# Nanobody edits against a DUF2267 domain-containing protein

The target was a DUF2267 domain-containing protein from Planctomycetota. The binding site lay on a largely helical surface and its adjoining loops.

Target sequence: MTTVHHIDALDTTVQTTHQWLTDICHRMGWTDQHQAYHALRAVLHVLRDRLPVNEAAALGAQLPLLIRGIYYEGWHPAGKPLKFRTKGELLAHLAPEFRNDPSVDLEKVSQAVFDVVATHVSAGEVDSVIRCMPPAIRDLWA

Starting nanobody (VHH): QVQLQESGGGLVQAGGSLRLSCAASGSIPDDAVPGWYRQAPGKQREFVAISYGEAAFYAGSVKGRFTISRDNAKNTVYLQMNSLEPEDTAVYYCNVIQDGDSYWGQGTQVTVSA

The predicted pose of the binder on its target:
């Protein structure tokens, strides 16, 4: 008889990550979880890089364990926040990540990921993130 | 540092075409993200088209009518605008994202009369 040692936090964070990916798929009309994973990673990275470093850390503290790891992957805080002020510029930062799938609606995917984030972090943290954004970008959080 | 200058705007009848040009002061690297944006009076500046490598992304309102392209030999980004409608009237801006920085042109006016 083989006994498997389970670490509940690891099982939980994997399950939570799948729940977020499923929610993104639902909002986008997608069936491919790989597509949702790529979208989650890409949008979280642009969000992280647009926030002042202390605010990026505050948001990170409220993310589930594995998603926090995805969020911090490859982060280089020197030179952050990025300075773009328009919605279109935010979408331009996403375009390289979707170069092999140009049919993706960049605005819709950004909104879907932001909506999922807003569902899972405190209302106070969502308000803080929005206040760090220029008015032109805040529409993505609606 | 990239400096951008738009040209090709003007007055055109509905259903007509225009081609906008955005001349860059130096070469546009392959990893840069050029794009076109527009701002109508009293409205927010909105995304029109974005180019990266061979991929192009369009706002839903212009898809099928507008085409973004680039000519690396001339350091120029283009926006071909067909089947123009009065709702396309705006100042059109060229933008390039490069190394995390955003560079804007001064804009060119496009006016589409009924």
């Amino acid at each position: 008889m083989t006994t498997v040692h389970h670490i509940d936090a690891l099982d939980t964070t994997v399950q939570t990550t799948h729940q977020w990916l499923t929610d993104i798929c639902h909002r986008m009309g997608w069936t491919d979880q790989h597509q949702a994973y790529h979208a989650l990673r890409a949008v979280l990275h642009v969000l992280r890089d647009r926030l002042p470093v202390n605010e990026a850390a505050a948001l990170g503290a409220q993310l589930p364990l594995l998603i926090r790891g995805i969020y911090y992957e490859g982060w280089h805080p020197a030179g952050k926040p990025l300075k773009f002020r328009t919605k279109g510029e935010l979408l331009a930062h996403l375009a390289p990540e979707f170069r092999n799938d140009p049919s993706v609606d960049l605005e819709k995917v950004s909104q879907a990921v932001f909506d999922v984030v807003a569902t899972h972090v405190s209302a106070g943290e969502v308000d803080s993130v929005i206040r760090c954004m220029p008015p032109a970008i805040r529409d993505l959080w609606a | 540092q990239v400096q951008l200058q738009e040209s090709g705007g003007g007055l055109v009848q509905a259903g007509g075409s225009l081609r906008l040009s955005c001349a860059a002061s130096g070469s546009i690297p392959d990893d840069a993200v050029p794009g076109w944006y527009r701002q109508a009076p009293g409205k927010q500046r909105e995304f029109v088209a974005i180019s990266y490598g061979e991929a192009a992304f369009y706002a839903g309102s212009v898809k099928g009518r507008f085409t973004i392209s680039r000519d690396n030999a001339k350091n120029t980004v283009y926006l071909q605008m067909n089947s123009l409608e009065p709702e396309d009237t705006a100042v059109y801006y060229c933008n390039v994202i490069q190394d995390g920085d955003s560079y804007w042109g001064q804009g060119t006016q496009v006016t589409v009369s009924a």

All structures and binding changes were predicted computationally, not measured in the laboratory. Numbering is sequential along each chain and follows no antibody scheme. Each trial edited the parent, meaning the best binder up to that point.

## Trial 1

Carrying Y52->N, F57->D, I97->V and S102->F, the binder was predicted to interact with the target far more weakly than the parent. It could not be placed reliably. In the parent, Y52 had rested against target P96 and R99, and F57 against target A95, F98, P102 and L106. I97 had contacted target E89 and H93, while S102 hydrogen-bonded to target E89. Replacing two CDR2 rings with small polar groups plausibly hurt, although no edit was isolated.

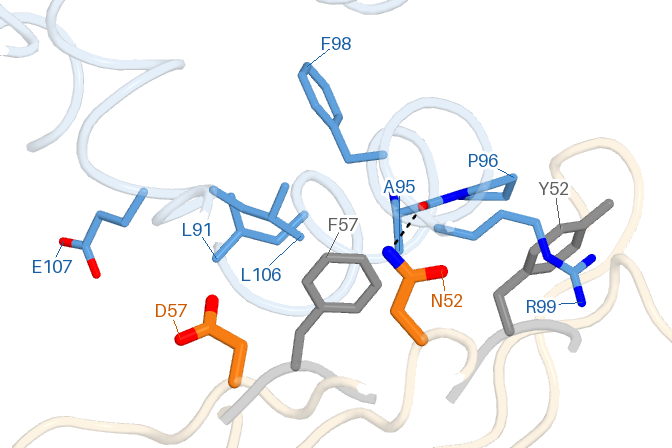
Binder edits F57->D and Y52->N (old side chains gray, new ones orange) are shown with target residues (blue) including A95, P96, F98, R99 and L106. Each close-up shows one of several predicted models, with close polar atoms joined by dashes; the text follows the consensus of the predictions, so the two can differ.

## Trial 2

In silico, the affinity of the A55->G, F57->W, N95->H and G100->R variant declined relative to the parent. G55 gave up the alanine's contact with target R99. W57 hydrogen-bonded to the backbone of target V104 but no longer packed against target F98 or P102. H95 pressed against target E89, which binder W104 released. R100 reached target L82 but brought a positive charge near target K80, a possible source of repulsion.

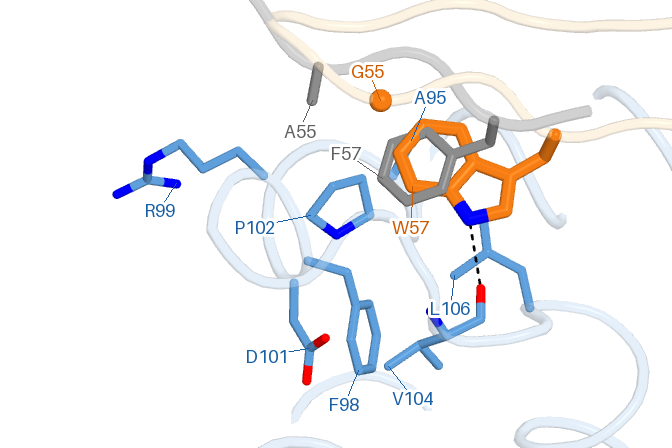
Binder edits F57->W and A55->G are shown with target A95, F98, R99, P102, V104 and L106.

## Trial 3

With Y52->F and G100->P, the binder ended up binding better in the model. F52, lacking the tyrosine hydroxyl, kept target P96 and R99 and added target A95, a largely nonpolar setting suited to a plain ring. P100 only grazed target L82, but neighbouring binder D99 now packed against that leucine and hydrogen-bonded to target H93. Proline may have steadied CDR3. Both edits were carried forward.

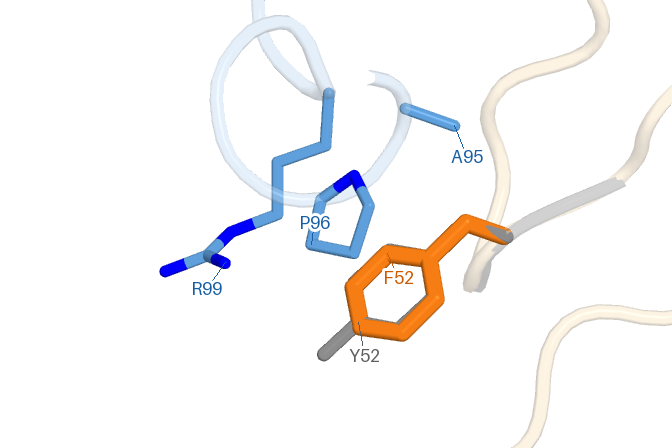
Binder edit Y52->F is shown with target A95, P96 and R99.

## Trial 4

For I50->T with I97->R, predicted affinity was far lower than the parent's. No dependable pose emerged. I50 had covered target L91 and A92, and I97 had lain against target E89 and H93. Both edits traded nonpolar packing for polar groups, and any attraction between the arginine and target E89 apparently did not compensate.

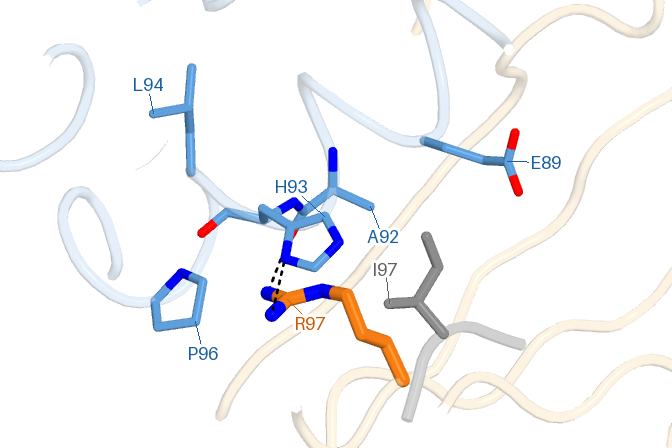
Binder edit I97->R is shown with target E89, A92, H93, L94 and P96.

## Trial 5

The I50->F and F57->W variant looked like a better binder than the parent in the prediction. F50 retained target L91 and A92 and extended to target A95 and L106. W57 kept all the phenylalanine's partners, added target R99 and hydrogen-bonded to the backbone of target P102. Framework Y37 and F47 also gained contacts, with target E89 and G88 respectively.

The larger rings probably filled this hydrophobic patch more completely. W57 had also appeared in the weaker trial 2 variant, so its value may depend on its neighbours. Both edits entered the parent.

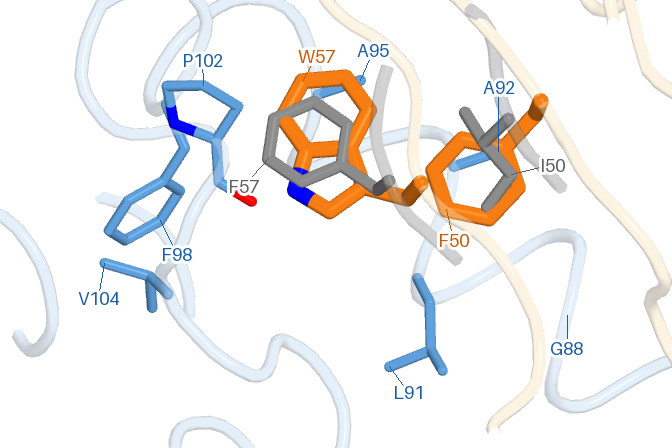
Binder edits F57->W and I50->F are shown with target L91, A92, A95, F98 and P102.

## Trial 6

Carrying F52->M and G53->Y, the binder formed a weaker modelled interaction than the parent. M52 held target A95 and P96 but lost target R99, which Y53 contacted instead. Binder V33 lost target P96 and F50 lost target A95, suggesting looser packing along the helix.

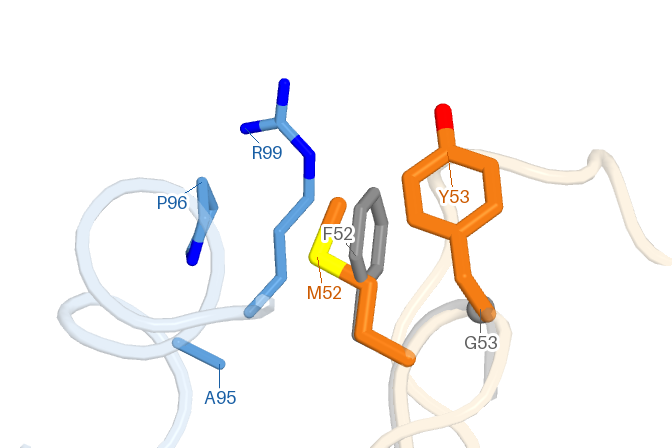
Binder edits F52->M and G53->Y are shown with target A95, P96 and R99.

## Trial 7

In silico, the affinity of the V33->L and D101->E variant was on par with the parent's. In CDR1, L33 added target H93 to the valine's partners, target A92 and P96. E101 preserved the aspartate's salt bridge to target K83. These conservative edits retained the existing chemistry, and small gains may have been offset by contacts lost at binder Y37 and A55. The parent was kept.

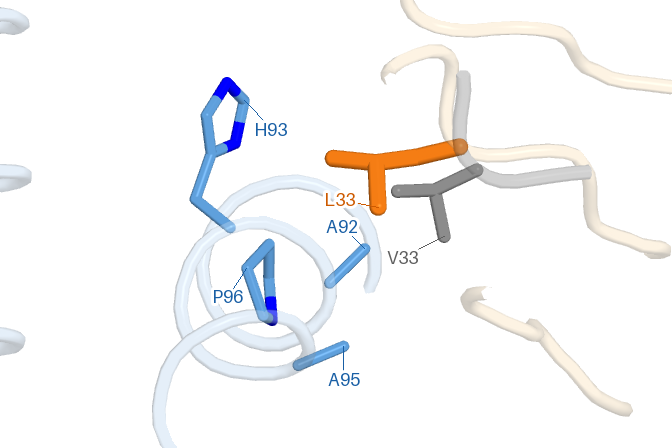
Binder edit V33->L is shown with target A92, H93, A95 and P96.

## Trial 8

As for W57->D and D101->R, the binder was computed to bind far worse. Its placement on the target was uncertain. The first edit exchanged a broadly packed ring for a carboxylate, which is costly to bury beside target F98 and L106. The second reversed the charge that had paired with target K83. Either could have contributed.

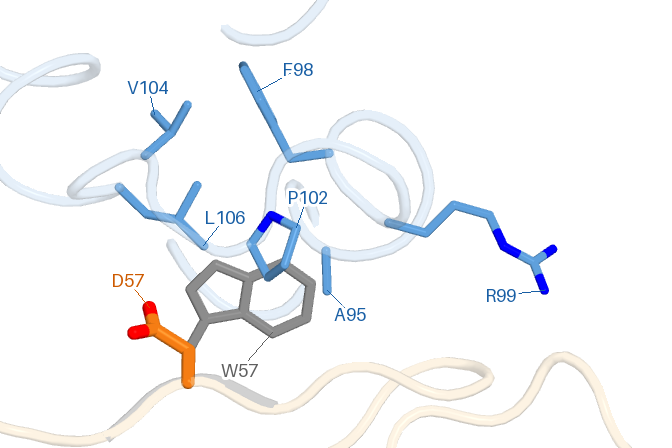
Binder edit W57->D, laid onto the parent's pose, is shown with target A95, F98, R99, P102 and L106.

## Trial 9

The F50->T and I97->L variant had a lower predicted affinity than the parent. Where F50 had spanned target L91, A92, A95 and L106, the small, polar T50 merely brushed target A92. L97 kept target H93 but shifted from target E89 to A92. Uncovering the hydrophobic patch seemed the likelier cost.

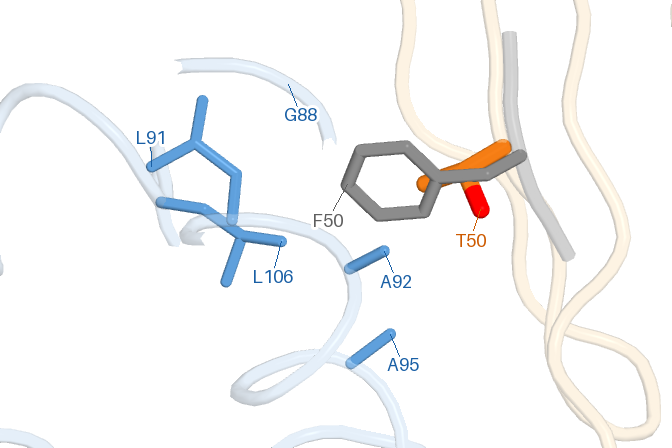
Binder edit F50->T is shown with target G88, L91, A92, A95 and L106.

## Trial 10

The F50->M and F52->Y variant looked, in the model, like a worse binder than the parent. M50 reached target L91 and A92 but not A95 or L106, suggesting that a flexible nonpolar chain could not stand in for the ring. Y52 kept the same partners as F52. Binder D99 also lost its packing against target L82 and its hydrogen bond to target H93.

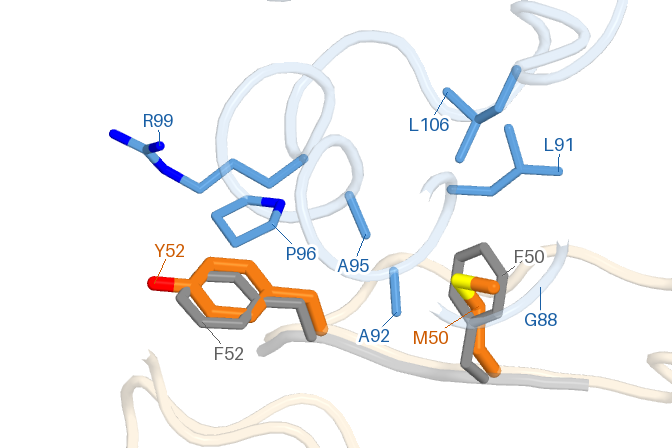
Binder edits F50->M and F52->Y are shown with target L91, A92, A95, P96, R99 and L106.

## Trial 11

Carrying G53->A and P100->V, the binder was expected to engage the target about as strongly as the parent. A53 only skimmed target R99. V100 packed against target L82 more fully than proline had, but binder D99 lost its contacts with target L82 and H93. The exchange appeared roughly even, and neither edit was retained.

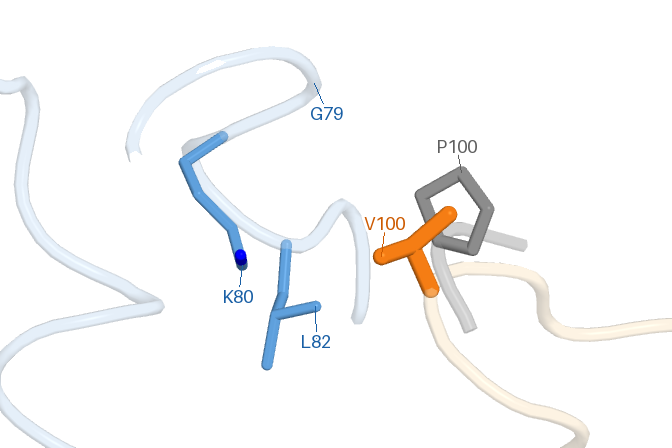
Binder edit P100->V is shown with target G79, K80 and L82.

## Trial 12

In silico, the I97->Y and P100->D variant showed an affinity close to the parent's. Y97 kept target E89 and H93, added target A92 and hydrogen-bonded to the histidine. D100 hydrogen-bonded to the backbone of target K83 and F84. However, binder Y37 lost its hydrogen bonds to the backbone of target G88 and E89, possibly cancelling the CDR3 gains. The parent was unchanged.

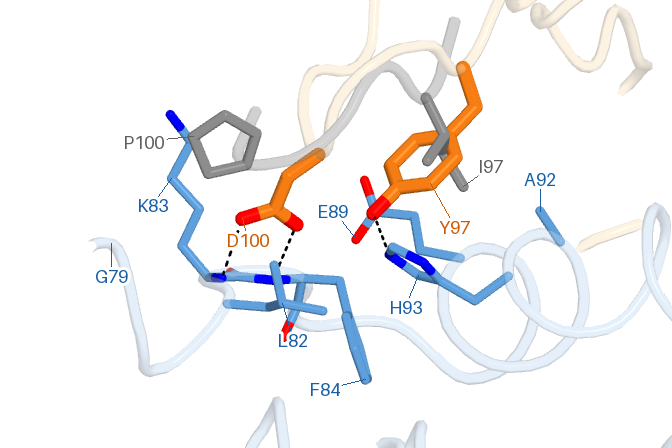
Binder edits I97->Y and P100->D are shown with target L82, K83, F84, E89, A92 and H93.

## Trial 13

With F52->L and P100->E, the binder was predicted to bind about as well as before. L52 retained target A95, P96 and R99, suggesting that aromaticity was dispensable here. E100 formed a salt bridge with target K80 but also approached the like charge of target D49, so the two effects may have balanced. Neither edit was adopted.

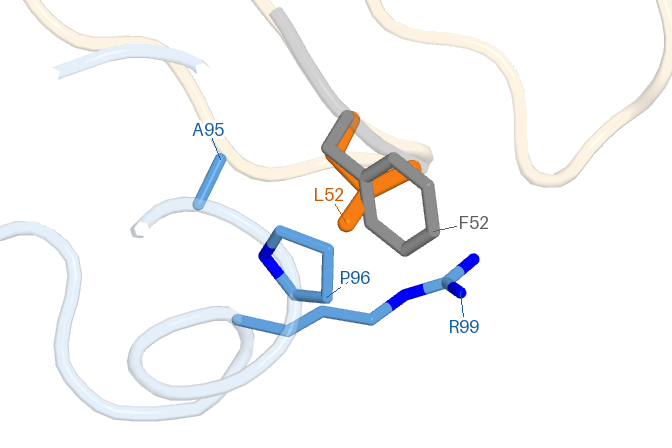
Binder edit F52->L is shown with target A95, P96 and R99.

## Trial 14

For F50->L, W57->Q, P100->K and D101->E, computed affinity was far lower than the parent's. L50 no longer reached target A95 or L106. Q57 hydrogen-bonded to the backbone of target V104 and L106 but lost the tryptophan's packing against target A95, F98, R99 and P102. K100 paired with target D49, while E101 lost target K83. The new polar bonds apparently could not make up for the two missing rings.

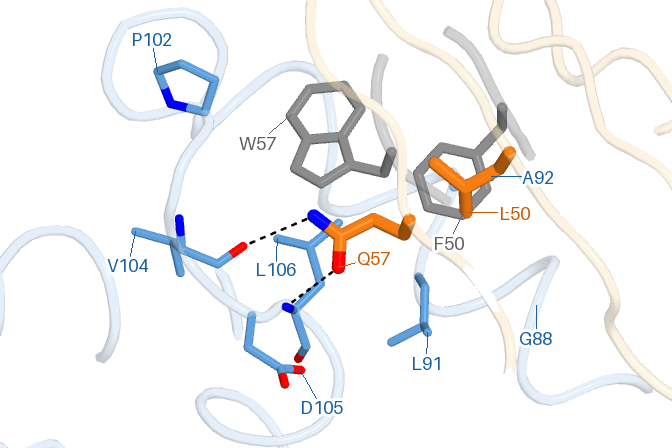
Binder edits W57->Q and F50->L are shown with target L91, A92, P102, V104 and L106.

## Trial 15

The variant with P29->S, G53->Q, A56->F and P100->G was modelled as a better binder than the parent. S29, like the proline, made no steady contact. Q53, F56 and G100 only grazed the target, at R99, P102 and L82/H93 respectively. Binder V33 gained target A95 and I97 gained target A92, while Y37 and D99 each lost a hydrogen bond. These contacts did not clearly explain the improvement. All four edits were carried forward.

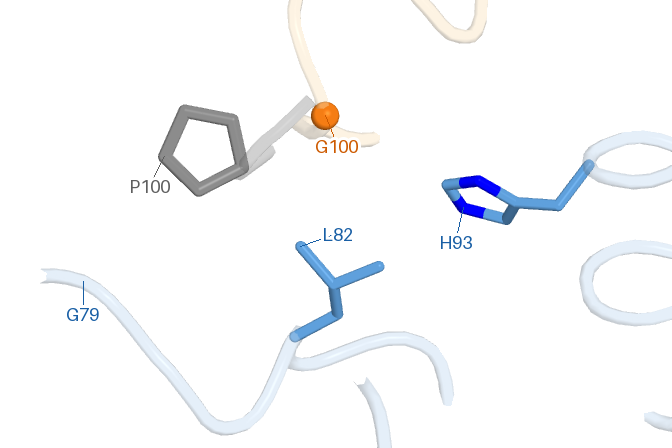
Binder edit P100->G is shown with target G79, L82 and H93.

## Trial 16

Carrying V33->F and G100->L, the binder formed a far weaker predicted interaction than the parent. No credible pose was obtained. V33 had fitted against target A92, A95 and P96, where a rigid ring may have been too bulky, although leucine had been tolerated. L100 replaced a glycine that lay lightly against target L82 and H93, and its effect could not be separated.

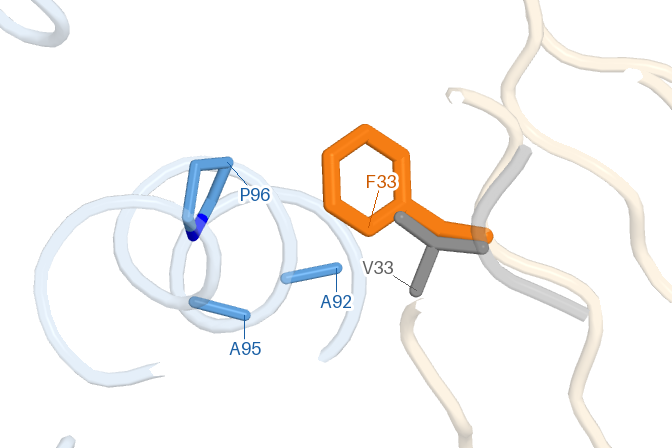
Binder edit V33->F is shown with target A92, A95 and P96.

## Final design and target preferences

The best design came from trial 15 and was predicted to bind far better than the starting nanobody, with a confidently modelled interface. It carried P29->S, I50->F, Y52->F, G53->Q, A56->F and F57->W, with position 100 back at glycine.

Final sequence: QVQLQESGGGLVQAGGSLRLSCAASGSISDDAVPGWYRQAPGKQREFVAFSFQEAFWYAGSVKGRFTISRDNAKNTVYLQMNSLEPEDTAVYYCNVIQDGDSYWGQGTQVTVSA

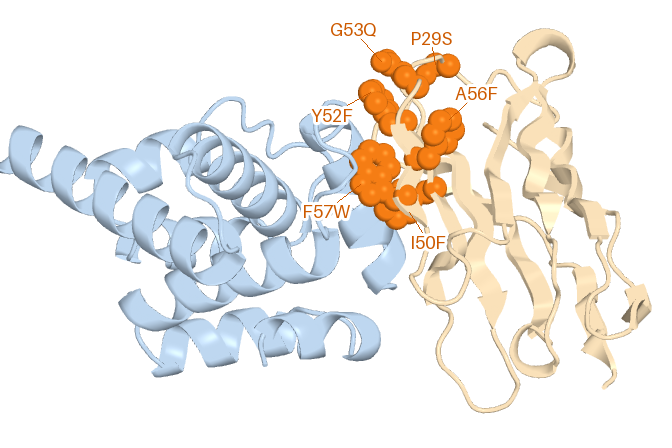
The final complex is shown with the target in pale blue, the binder in pale orange and side chains that differ from the start as orange spheres.

Because edits always came in combination, preferences at individual positions remain inferences. The predictions favored large aromatics in CDR2: F50 over target L91, A92, A95 and L106, and W57 against target A95, F98, P102 and L106. Binder position 52 suited phenylalanine or leucine beside target A95, P96 and R99, and position 33 suited valine or leucine. Position 97 accepted isoleucine or tyrosine over target E89, A92 and H93. Binder Y37, F47, S102 and W104 completed the interface around target G88 and E89.

The predictions disfavored variants with smaller side chains at binder position 50, polar replacements at 57, asparagine at 52, arginine at 97 or 101, or a ring at 33. Extra polar bonds from position 100 came with no net gain. Above all, the models favored close hydrophobic packing along the target helix from L91 to P96.